# Fitting an antibody to a mixed surface on a HigA antitoxin

A surface that mixes charged and oily groups poses a chemical problem. Covering hydrophobic side chains pays, but covering a charge strips away its water and is costly unless the binder supplies a partner. The target here, a bacterial HigA family addiction module antidote protein, presented such a mixture: a partly basic N-terminal loop beside helices bearing acidic and hydrophobic residues.

Target sequence: MLPKHREPSHPGEILQDILEGAEITQQEAADRMGMPFQRVNSIVRRRRGVTADTALLLSALTKTTPEFWLNVQSTWDLWHALRARGGKVPRIRAIA

Starting antibody Fv: VH: EVQLVESGGGLVKPGGSLKLSCAASGFTISSFTNSWVRQSPEKRLEWVAEVSNRGSEIYYPDTLTGRFTISRDNAKNTLYLEMTSLRSEDTAMYYCASWRKPRHYWGQGTLVTVSA VL: DIVMTQSPSSLAVSVGEKVTMSCRSSQSSGEGLGVPIIIAWFQQKPGQSPKMLIYWNFVRVSGVPDRFTGSGSGTDFTLTISSVQAEDLAVYYCKQEQDPPTFGGGTKLEIK

Predicted structure:
Amino acid sequence: MLPKHREPSHPGEILQDILEGAEITQQEAADRMGMPFQRVNSIVRRRRGVTADTALLLSALTKTTPEFWLNVQSTWDLWHALRARGGKVPRIRAIA
Amino acid sequence: EVQLVESGGGLVKPGGSLKLSCAASGFTISSFTNSWVRQSPEKRLEWVAEVSNRGSEIYYPDTLTGRFTISRDNAKNTLYLEMTSLRSEDTAMYYCASWRKPRHYWGQGTLVTVSA
Amino acid sequence: DIVMTQSPSSLAVSVGEKVTMSCRSSQSSGEGLGVPIIIAWFQQKPGQSPKMLIYWNFVRVSGVPDRFTGSGSGTDFTLTISSVQAEDLAVYYCKQEQDPPTFGGGTKLEIK
């Protein structure tokens, strides 16, 4: 169920906390994952979402699952899509 | 060095009112999300009020809406919980908590007892 | 509201043993719009206020010993203490972070 009153966490916020706690720079994280610094930085700054490929890399880096990262991303995306529609699910005649 | 100190608890008759205070030191309370959490005599924890770090978003559980009011005085670096129409089930240790990941702080609690 | 059920309600172990305790939510990831459950774990030692150990399911708060590990997803979450120490005597609570946030009933850990 989507939060009614609370904006969900963006994956970048979680990534930032993990990197800070491990005392690993965004540059070092990018190097380990084989991706450009700007891509890591864009995720941390909430300018870029997490794709399936990125979720695999993040899960390997952080010893987590790709499902965790994709679920956090999809929650963020769905919450914002619903708010853009004024909180209303589209009215479409459902198939039987 | 960082401290949250609750005060204002005590013994109150049913139907009464109390205003709890939570004085913060060592950090700026307005840059954190601030909450009140209570712990019953049976040790159950319950979130009772929250004000976001943006200051404009205030949340209560539906069962407490209208009876409890959270507020914050940024100049005094202090969080408040005003409780009205108190009932025996409101008897609990009331903690204030402040958090901005990864930092979280809890006070020591102030005891509220609602009894005839 | 999401109900968080912790088990066992209490357990007693010897120093050095591995401890596993669970937290289960009433809502699966498949209910509603598929929102994942994100939880935190708290430790409350006798006479003290709660202290966060783990947030976002597995992220250890700075200063928390690495013997504490959070795991799980969906509706089932686990806190593991790999080698219990005497100072780990406490009640452990899980808290889900969705709206509204709710706590589990706690697991009391005793040291033999």

All structures and effects described here came from computation, and none was measured in an experiment. Each variant was built on the best design so far, called the reference, and compared with it. Numbering runs sequentially along each chain rather than following an antibody convention. Binder residues are labelled heavy or light.

## 1. Light p.Pro101His

The predicted binding outcome for light p.Pro101His, in CDR-L3, was a loss against the reference. The proline had rested against the target's Arg6. Histidine brought a larger, polar ring and a freer backbone, but the variant could not be placed reliably on the target, leaving the cause unclear. The starting design remained the reference.

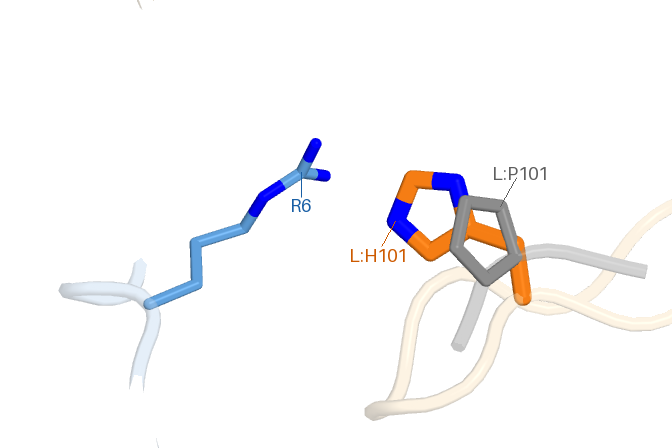
Light p.Pro101His beside the target's Arg6, with the old side chain in gray, the new one in orange and the target in blue. Dashes in these pictures mark polar contacts in a single prediction; the description keeps to bonds found in a majority of the models.

## 2. Light p.Tyr55Arg

The light p.Tyr55Arg variant was expected to bind about as well as the reference. This framework tyrosine had both packed against and hydrogen-bonded to the target's Asp17, and arginine formed a salt bridge instead. Elsewhere, heavy Glu57 paired with the target's Arg83, while light Lys95 came near the like-charged target Arg6. The gains and costs may have cancelled, and the mutation was not kept.

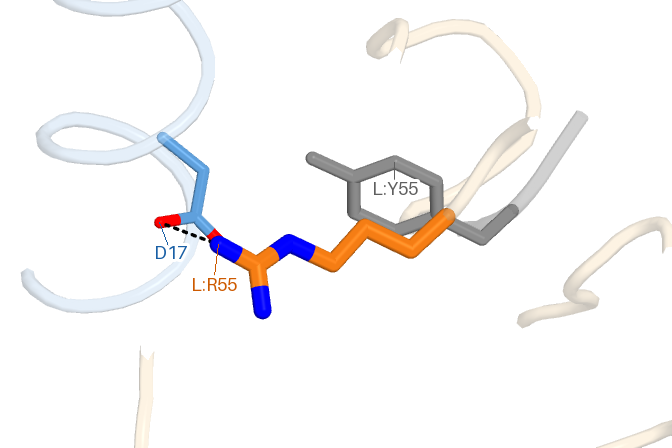
Light p.Tyr55Arg with the target's Asp17.

## 3. Heavy p.Glu50Tyr and light p.Ile38Val

This variant combined heavy p.Glu50Tyr in CDR-H2 with light p.Ile38Val in CDR-L1; predicted affinity fell far below that of the reference. The glutamate had formed a salt bridge with the target's Arg6, whereas the isoleucine had only grazed the target's Val72. No dependable model of the new complex emerged. Removing the arginine's charged partner was the more plausible cause, although neither mutation was tested alone. Both were dropped.

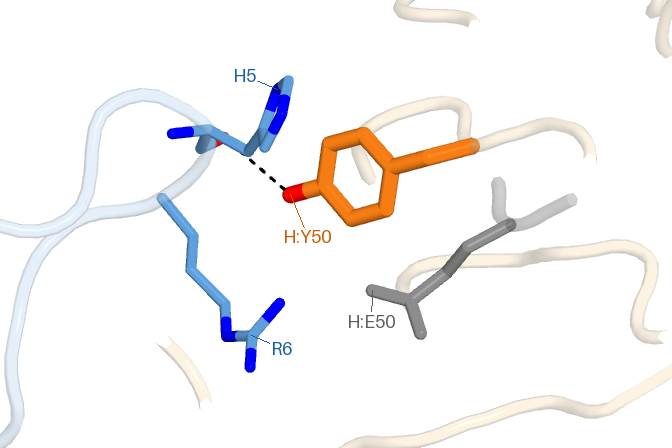
Heavy p.Glu50Tyr near the target's His5 and Arg6.

## 4. Light p.Leu33Trp

Carrying light p.Leu33Trp in CDR-L1, the binder was predicted to attach with roughly equal firmness. Leucine had lain against the target's Leu78, but tryptophan found no lasting contact. The salt bridge to the target's Glu13 passed from heavy Lys101 to heavy Arg54, which also approached the target's positive Arg46. The leucine contact apparently mattered little, and the reference stood.

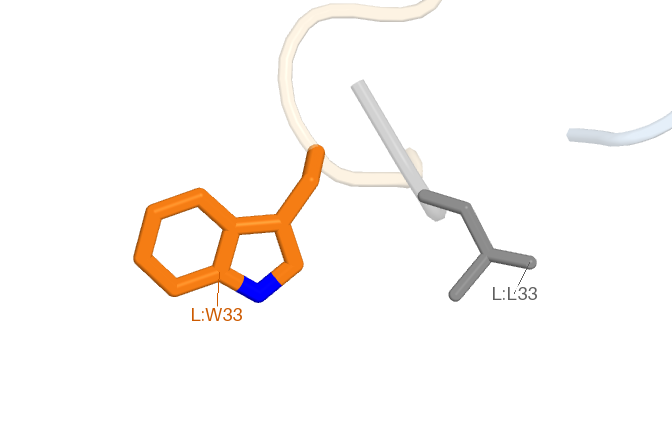
Light p.Leu33Trp, with the old binder laid onto the new pose and no target residue close enough to draw.

## 5. Heavy p.Tyr59Arg

Introducing heavy p.Tyr59Arg into CDR-H2 brought a decline in computed binding. Tyrosine had packed against the target's His5 and hydrogen-bonded to its backbone. The variant's position on the target was uncertain, but trading that ring for a positive charge beside a basic loop could reasonably have been unfavorable. Tyrosine was retained.

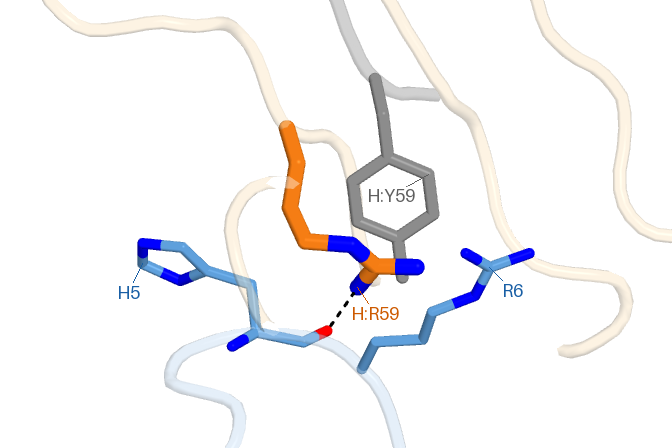
Heavy p.Tyr59Arg near the target's His5 and Arg6.

## 6. Light p.Gly34Leu and p.Glu97Leu

On this prediction, light p.Gly34Leu in CDR-L1 together with light p.Glu97Leu in CDR-L3 made binding weaker. The glycine had held no consistent contact, and the glutamate had only brushed the target's Arg6. With no trustworthy pose for the variant, lost loop flexibility and lost negative charge both remained possible explanations. Neither mutation was carried forward.

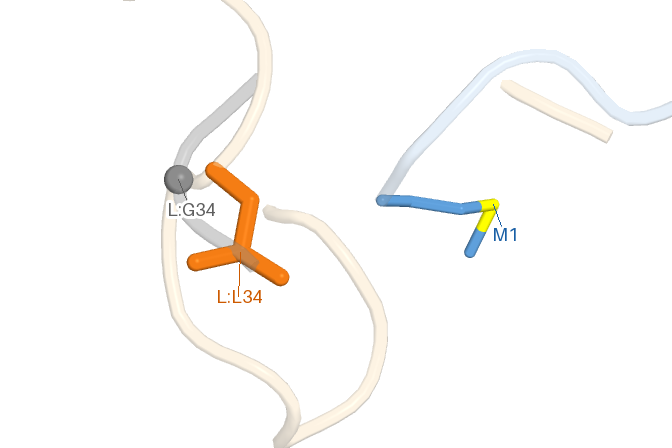
Light p.Gly34Leu near the target's Met1.

## 7. Light p.Asp99Asn

For light p.Asp99Asn in CDR-L3, the modelled outcome was a loss in binding. Aspartate had packed against the target's Pro3 and His5 and hydrogen-bonded to the backbone of its Lys4 and His5. Asparagine has nearly the same shape, but it is neutral and replaces one acceptor oxygen with a donor group. The variant did not settle into a reliable pose, which suggested that the carboxylate helped hold this loop. The reference was unchanged.

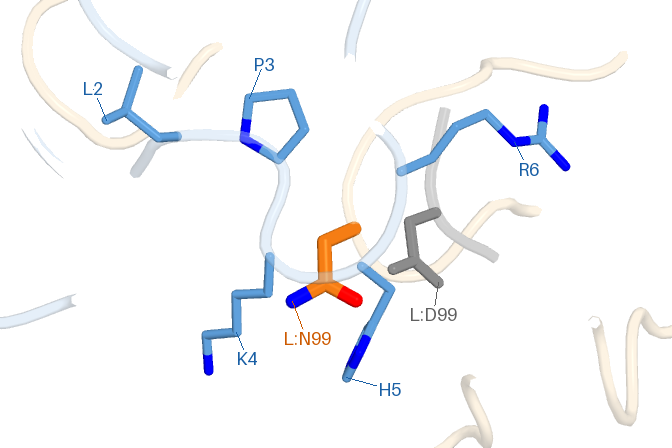
Light p.Asp99Asn alongside the target's Leu2, Pro3, Lys4, His5 and Arg6.

## 8. Light p.Glu31Met

The light p.Glu31Met variant was expected to bind more weakly than the reference. This CDR-L1 glutamate had made only marginal contact with the target's Met1, while methionine packed against the target's Leu2. Heavy Arg54 also gained a salt bridge to the target's Glu13, at the price of nearing its Arg46. The contacts did not clearly explain the decline, a reminder that new hydrophobic packing need not help. The mutation was discarded.

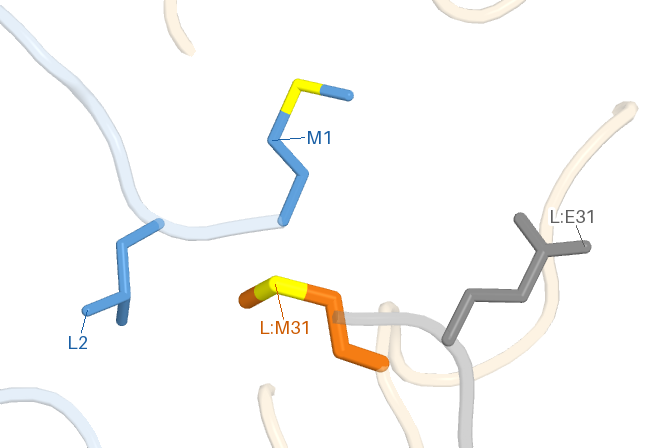
Light p.Glu31Met with the target's Met1 and Leu2.

## 9. Light p.Phe58Gly

This variant placed light p.Phe58Gly in CDR-L2; predicted affinity roughly matched the reference. Phenylalanine had covered the target's Ile18, Thr64 and Phe68, and glycine kept none of that packing. Light Trp56 took over from light Tyr55 in hydrogen-bonding to the target's Asp17. Heavy Lys101 lost its salt bridge to the target's Glu13, and heavy Arg54 neared the target's Arg46. These changes did not account for how cheaply the ring was removed. With nothing gained, phenylalanine stayed.

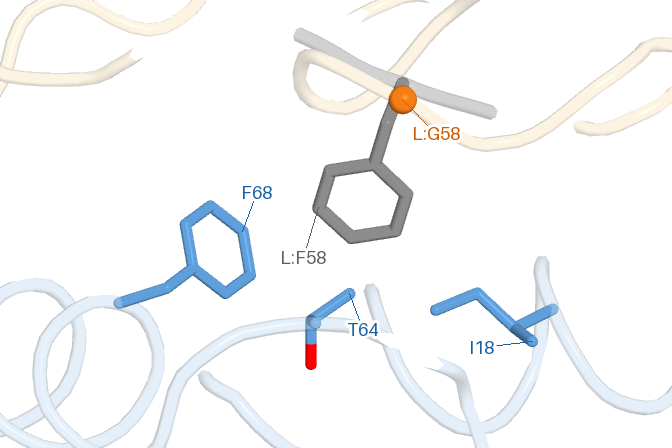
Light p.Phe58Gly facing the target's Ile18, Thr64 and Phe68.

## 10. Light p.Val59Phe and p.Pro101His

Carrying light p.Val59Phe in CDR-L2 and light p.Pro101His in CDR-L3, the binder was predicted to attach more firmly. Valine had reached only the target's Ile18, whereas the larger phenylalanine also covered its Thr62 and Thr64. The histidine packed against the target's Arg6, as proline had, and added a hydrogen bond to it.

The wider interface shifted too. Heavy Pro102 settled against the target's Glu20 and Gly21, and heavy Arg54 approached its Arg46. The hydrogen bonds from heavy Tyr59 and light Tyr55 disappeared, along with the heavy Lys101 salt bridge.

Because the histidine alone had fared worse in variant 1, the phenylalanine's broader packing was a plausible source of the gain. It was never tested alone, however, and the two may have worked together. The pair became the new reference.

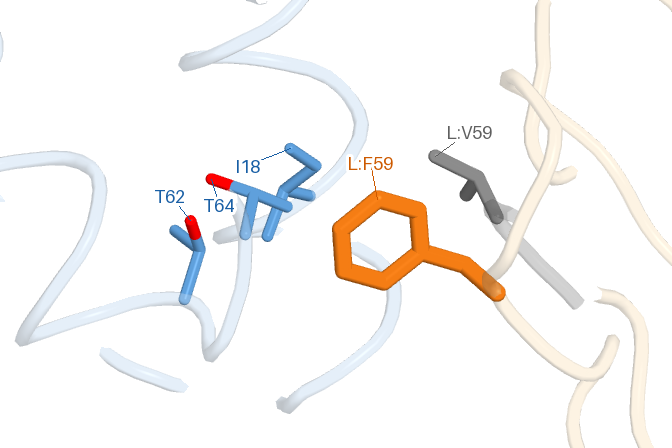
Light p.Val59Phe with the target's Ile18, Thr62 and Thr64.

## 11. Light p.Pro36Ala

Introducing light p.Pro36Ala into CDR-L1 brought an improvement in computed binding. Proline had packed against the target's Asn71. Alanine kept that contact, reached the target's Val72 and made a backbone hydrogen bond to its Thr75. Unlike proline, alanine has a backbone NH to donate and permits more conformations, which may have let the loop fit the helix better.

Light Gly34 also gained a backbone hydrogen bond to the target's Thr75, while light Val35 lost its packing there. Light Asn57 came to rest against the target's Phe68. This variant became the reference.

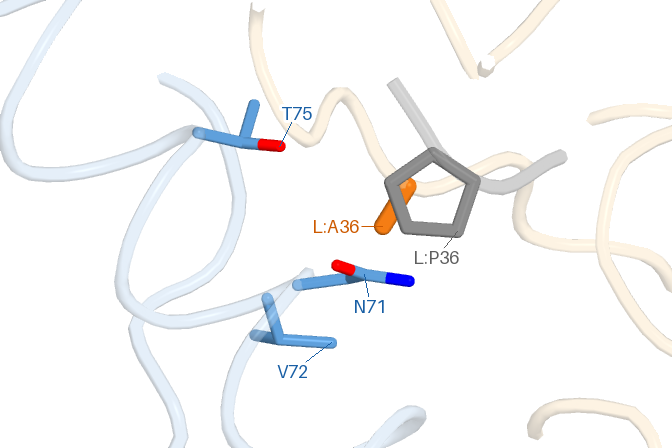
Light p.Pro36Ala with the target's Asn71, Val72 and Thr75.

## 12. Light p.Asp99Asn

On this prediction, light p.Asp99Asn, now made in the updated reference, weakened binding. Aspartate had packed against the target's Pro3, His5 and Arg6 and hydrogen-bonded to the His5 backbone. Asparagine still touched the target's His5 and Arg6 but lost both the Pro3 contact and the hydrogen bond. Two backgrounds now supported the inference that this position needed a carboxylate, and aspartate was kept.

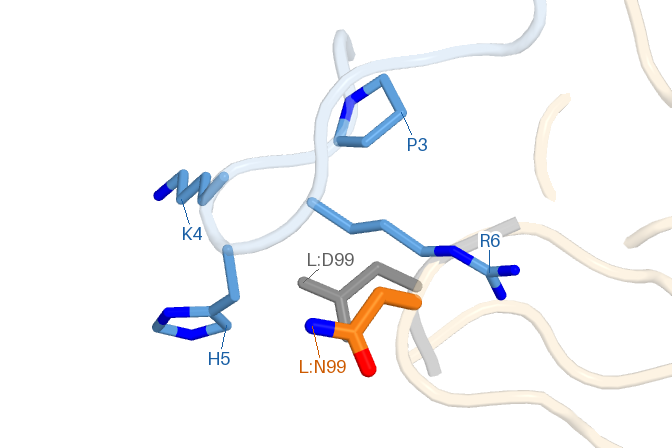
Light p.Asp99Asn beside the target's Pro3, Lys4, His5 and Arg6.

## 13. Heavy p.Pro102Tyr

The predicted binding outcome for heavy p.Pro102Tyr, in CDR-H3, was a large loss. Proline had fitted against the target's Glu20 and Gly21, but tyrosine touched only the glycine. Neighboring heavy Arg103 lost its salt bridge to the target's Glu20, and light Tyr55 no longer packed against the target's Asp17. Heavy Arg54 moved away from the target's Arg46, evidently without compensating. The compact, rigid proline had probably positioned the loop for these contacts, and it was retained.

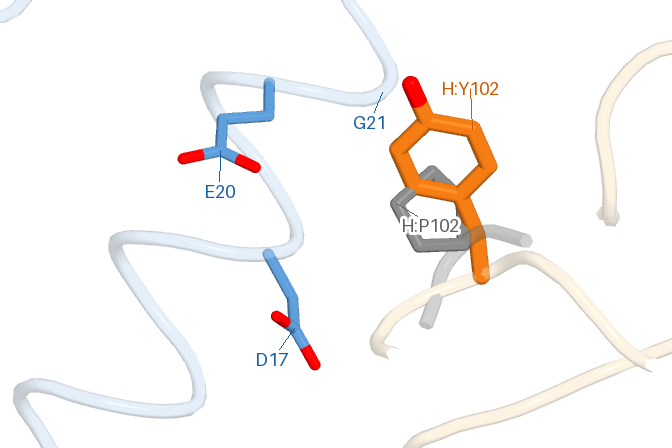
Heavy p.Pro102Tyr near the target's Asp17, Glu20 and Gly21.

## 14. Light p.Pro100Leu

The light p.Pro100Leu variant was expected to bind more strongly than the reference. This CDR-L3 proline had made no stable contact, whereas leucine packed against the target's His5. Light Gln98 gained a hydrogen bond to the backbone of the target's Met1, and light Asp99 gained one to the target's His5 while giving up its packing on Arg6. Leucine's reach and a less constrained backbone may both have helped. The variant became the reference.

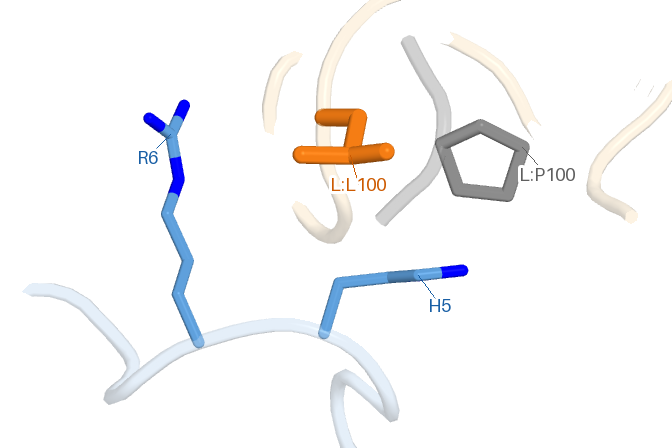
Light p.Pro100Leu with the target's His5 and Arg6.

## 15. Light p.Glu31Asp and p.Asn57Leu

This variant joined light p.Glu31Asp in CDR-L1 with light p.Asn57Leu in CDR-L2; predicted affinity decreased. The glutamate had by now packed against the target's Met1 and shared a backbone-to-backbone hydrogen bond with it. The shorter aspartate only skimmed the target's Met1 and Leu2. Leucine packed against the target's Phe68, as asparagine had.

Elsewhere, light Ala36 lost contact with the target's Val72, and light Tyr55 with its Asp17. A looser hold on the N-terminus may have contributed, but the two mutations could not be separated. Neither was kept.

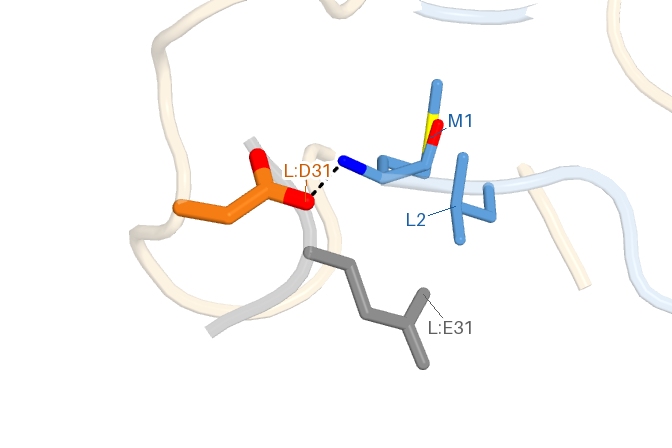
Light p.Glu31Asp near the target's Met1 and Leu2, with the old binder laid onto the new pose.

## The resulting design

The best design was variant 14, carrying light p.Pro36Ala, p.Val59Phe, p.Pro100Leu and p.Pro101His. Its predicted binding was far better than that of the starting antibody, and its interface was modelled with confidence.

Final sequence: VH: EVQLVESGGGLVKPGGSLKLSCAASGFTISSFTNSWVRQSPEKRLEWVAEVSNRGSEIYYPDTLTGRFTISRDNAKNTLYLEMTSLRSEDTAMYYCASWRKPRHYWGQGTLVTVSA VL: DIVMTQSPSSLAVSVGEKVTMSCRSSQSSGEGLGVAIIIAWFQQKPGQSPKMLIYWNFFRVSGVPDRFTGSGSGTDFTLTISSVQAEDLAVYYCKQEQDLHTFGGGTKLEIK

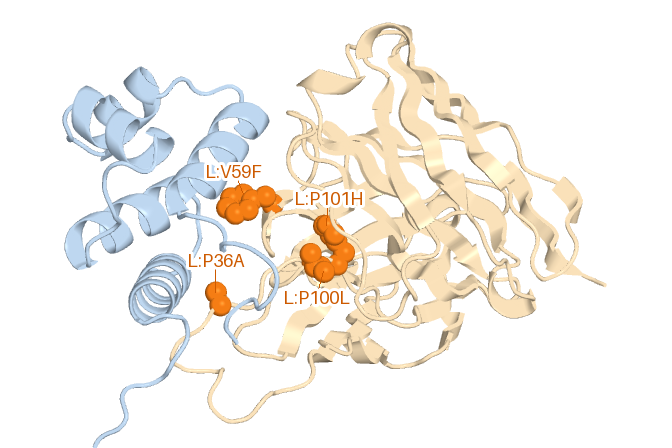
The whole final complex, with the target in pale blue, the binder in pale orange and the side chains that differ from the start as orange spheres.

## What the predictions favored

At the target's N-terminal loop, the predictions favored acidic partners and hydrogen bonds to the exposed backbone. Light Asp99 held the target's Pro3 to His5 segment, and light Leu100 added hydrophobic packing on His5. Heavy Glu50 paired with the target's Arg6, with heavy Tyr59 packed alongside, while light Glu31 and Gln98 engaged the target's Met1. Light His101 made no clear contact in the final model, so its contribution remained uncertain.

On the helices, the predictions favored an aromatic ring at light 59, covering the target's Ile18, Thr62 and Thr64. Light Trp56 spanned the target's Ser9, Glu13, Ile14 and Asp17, though it was never varied. Light 36 suited a small residue with a free backbone NH, close to the target's Asn71, Val72 and Thr75. Heavy Pro102 fitted against the target's Glu20 and Gly21, with heavy Arg103 supplying the counter-charge to Glu20.

The predictions argued against removing acids that faced the N-terminal loop, placing arginine at heavy 59 or putting a bulky ring at heavy 102. Proline had to be judged by position: replacement was favored at light 36 and 100, while heavy 102 fared far better with its proline intact.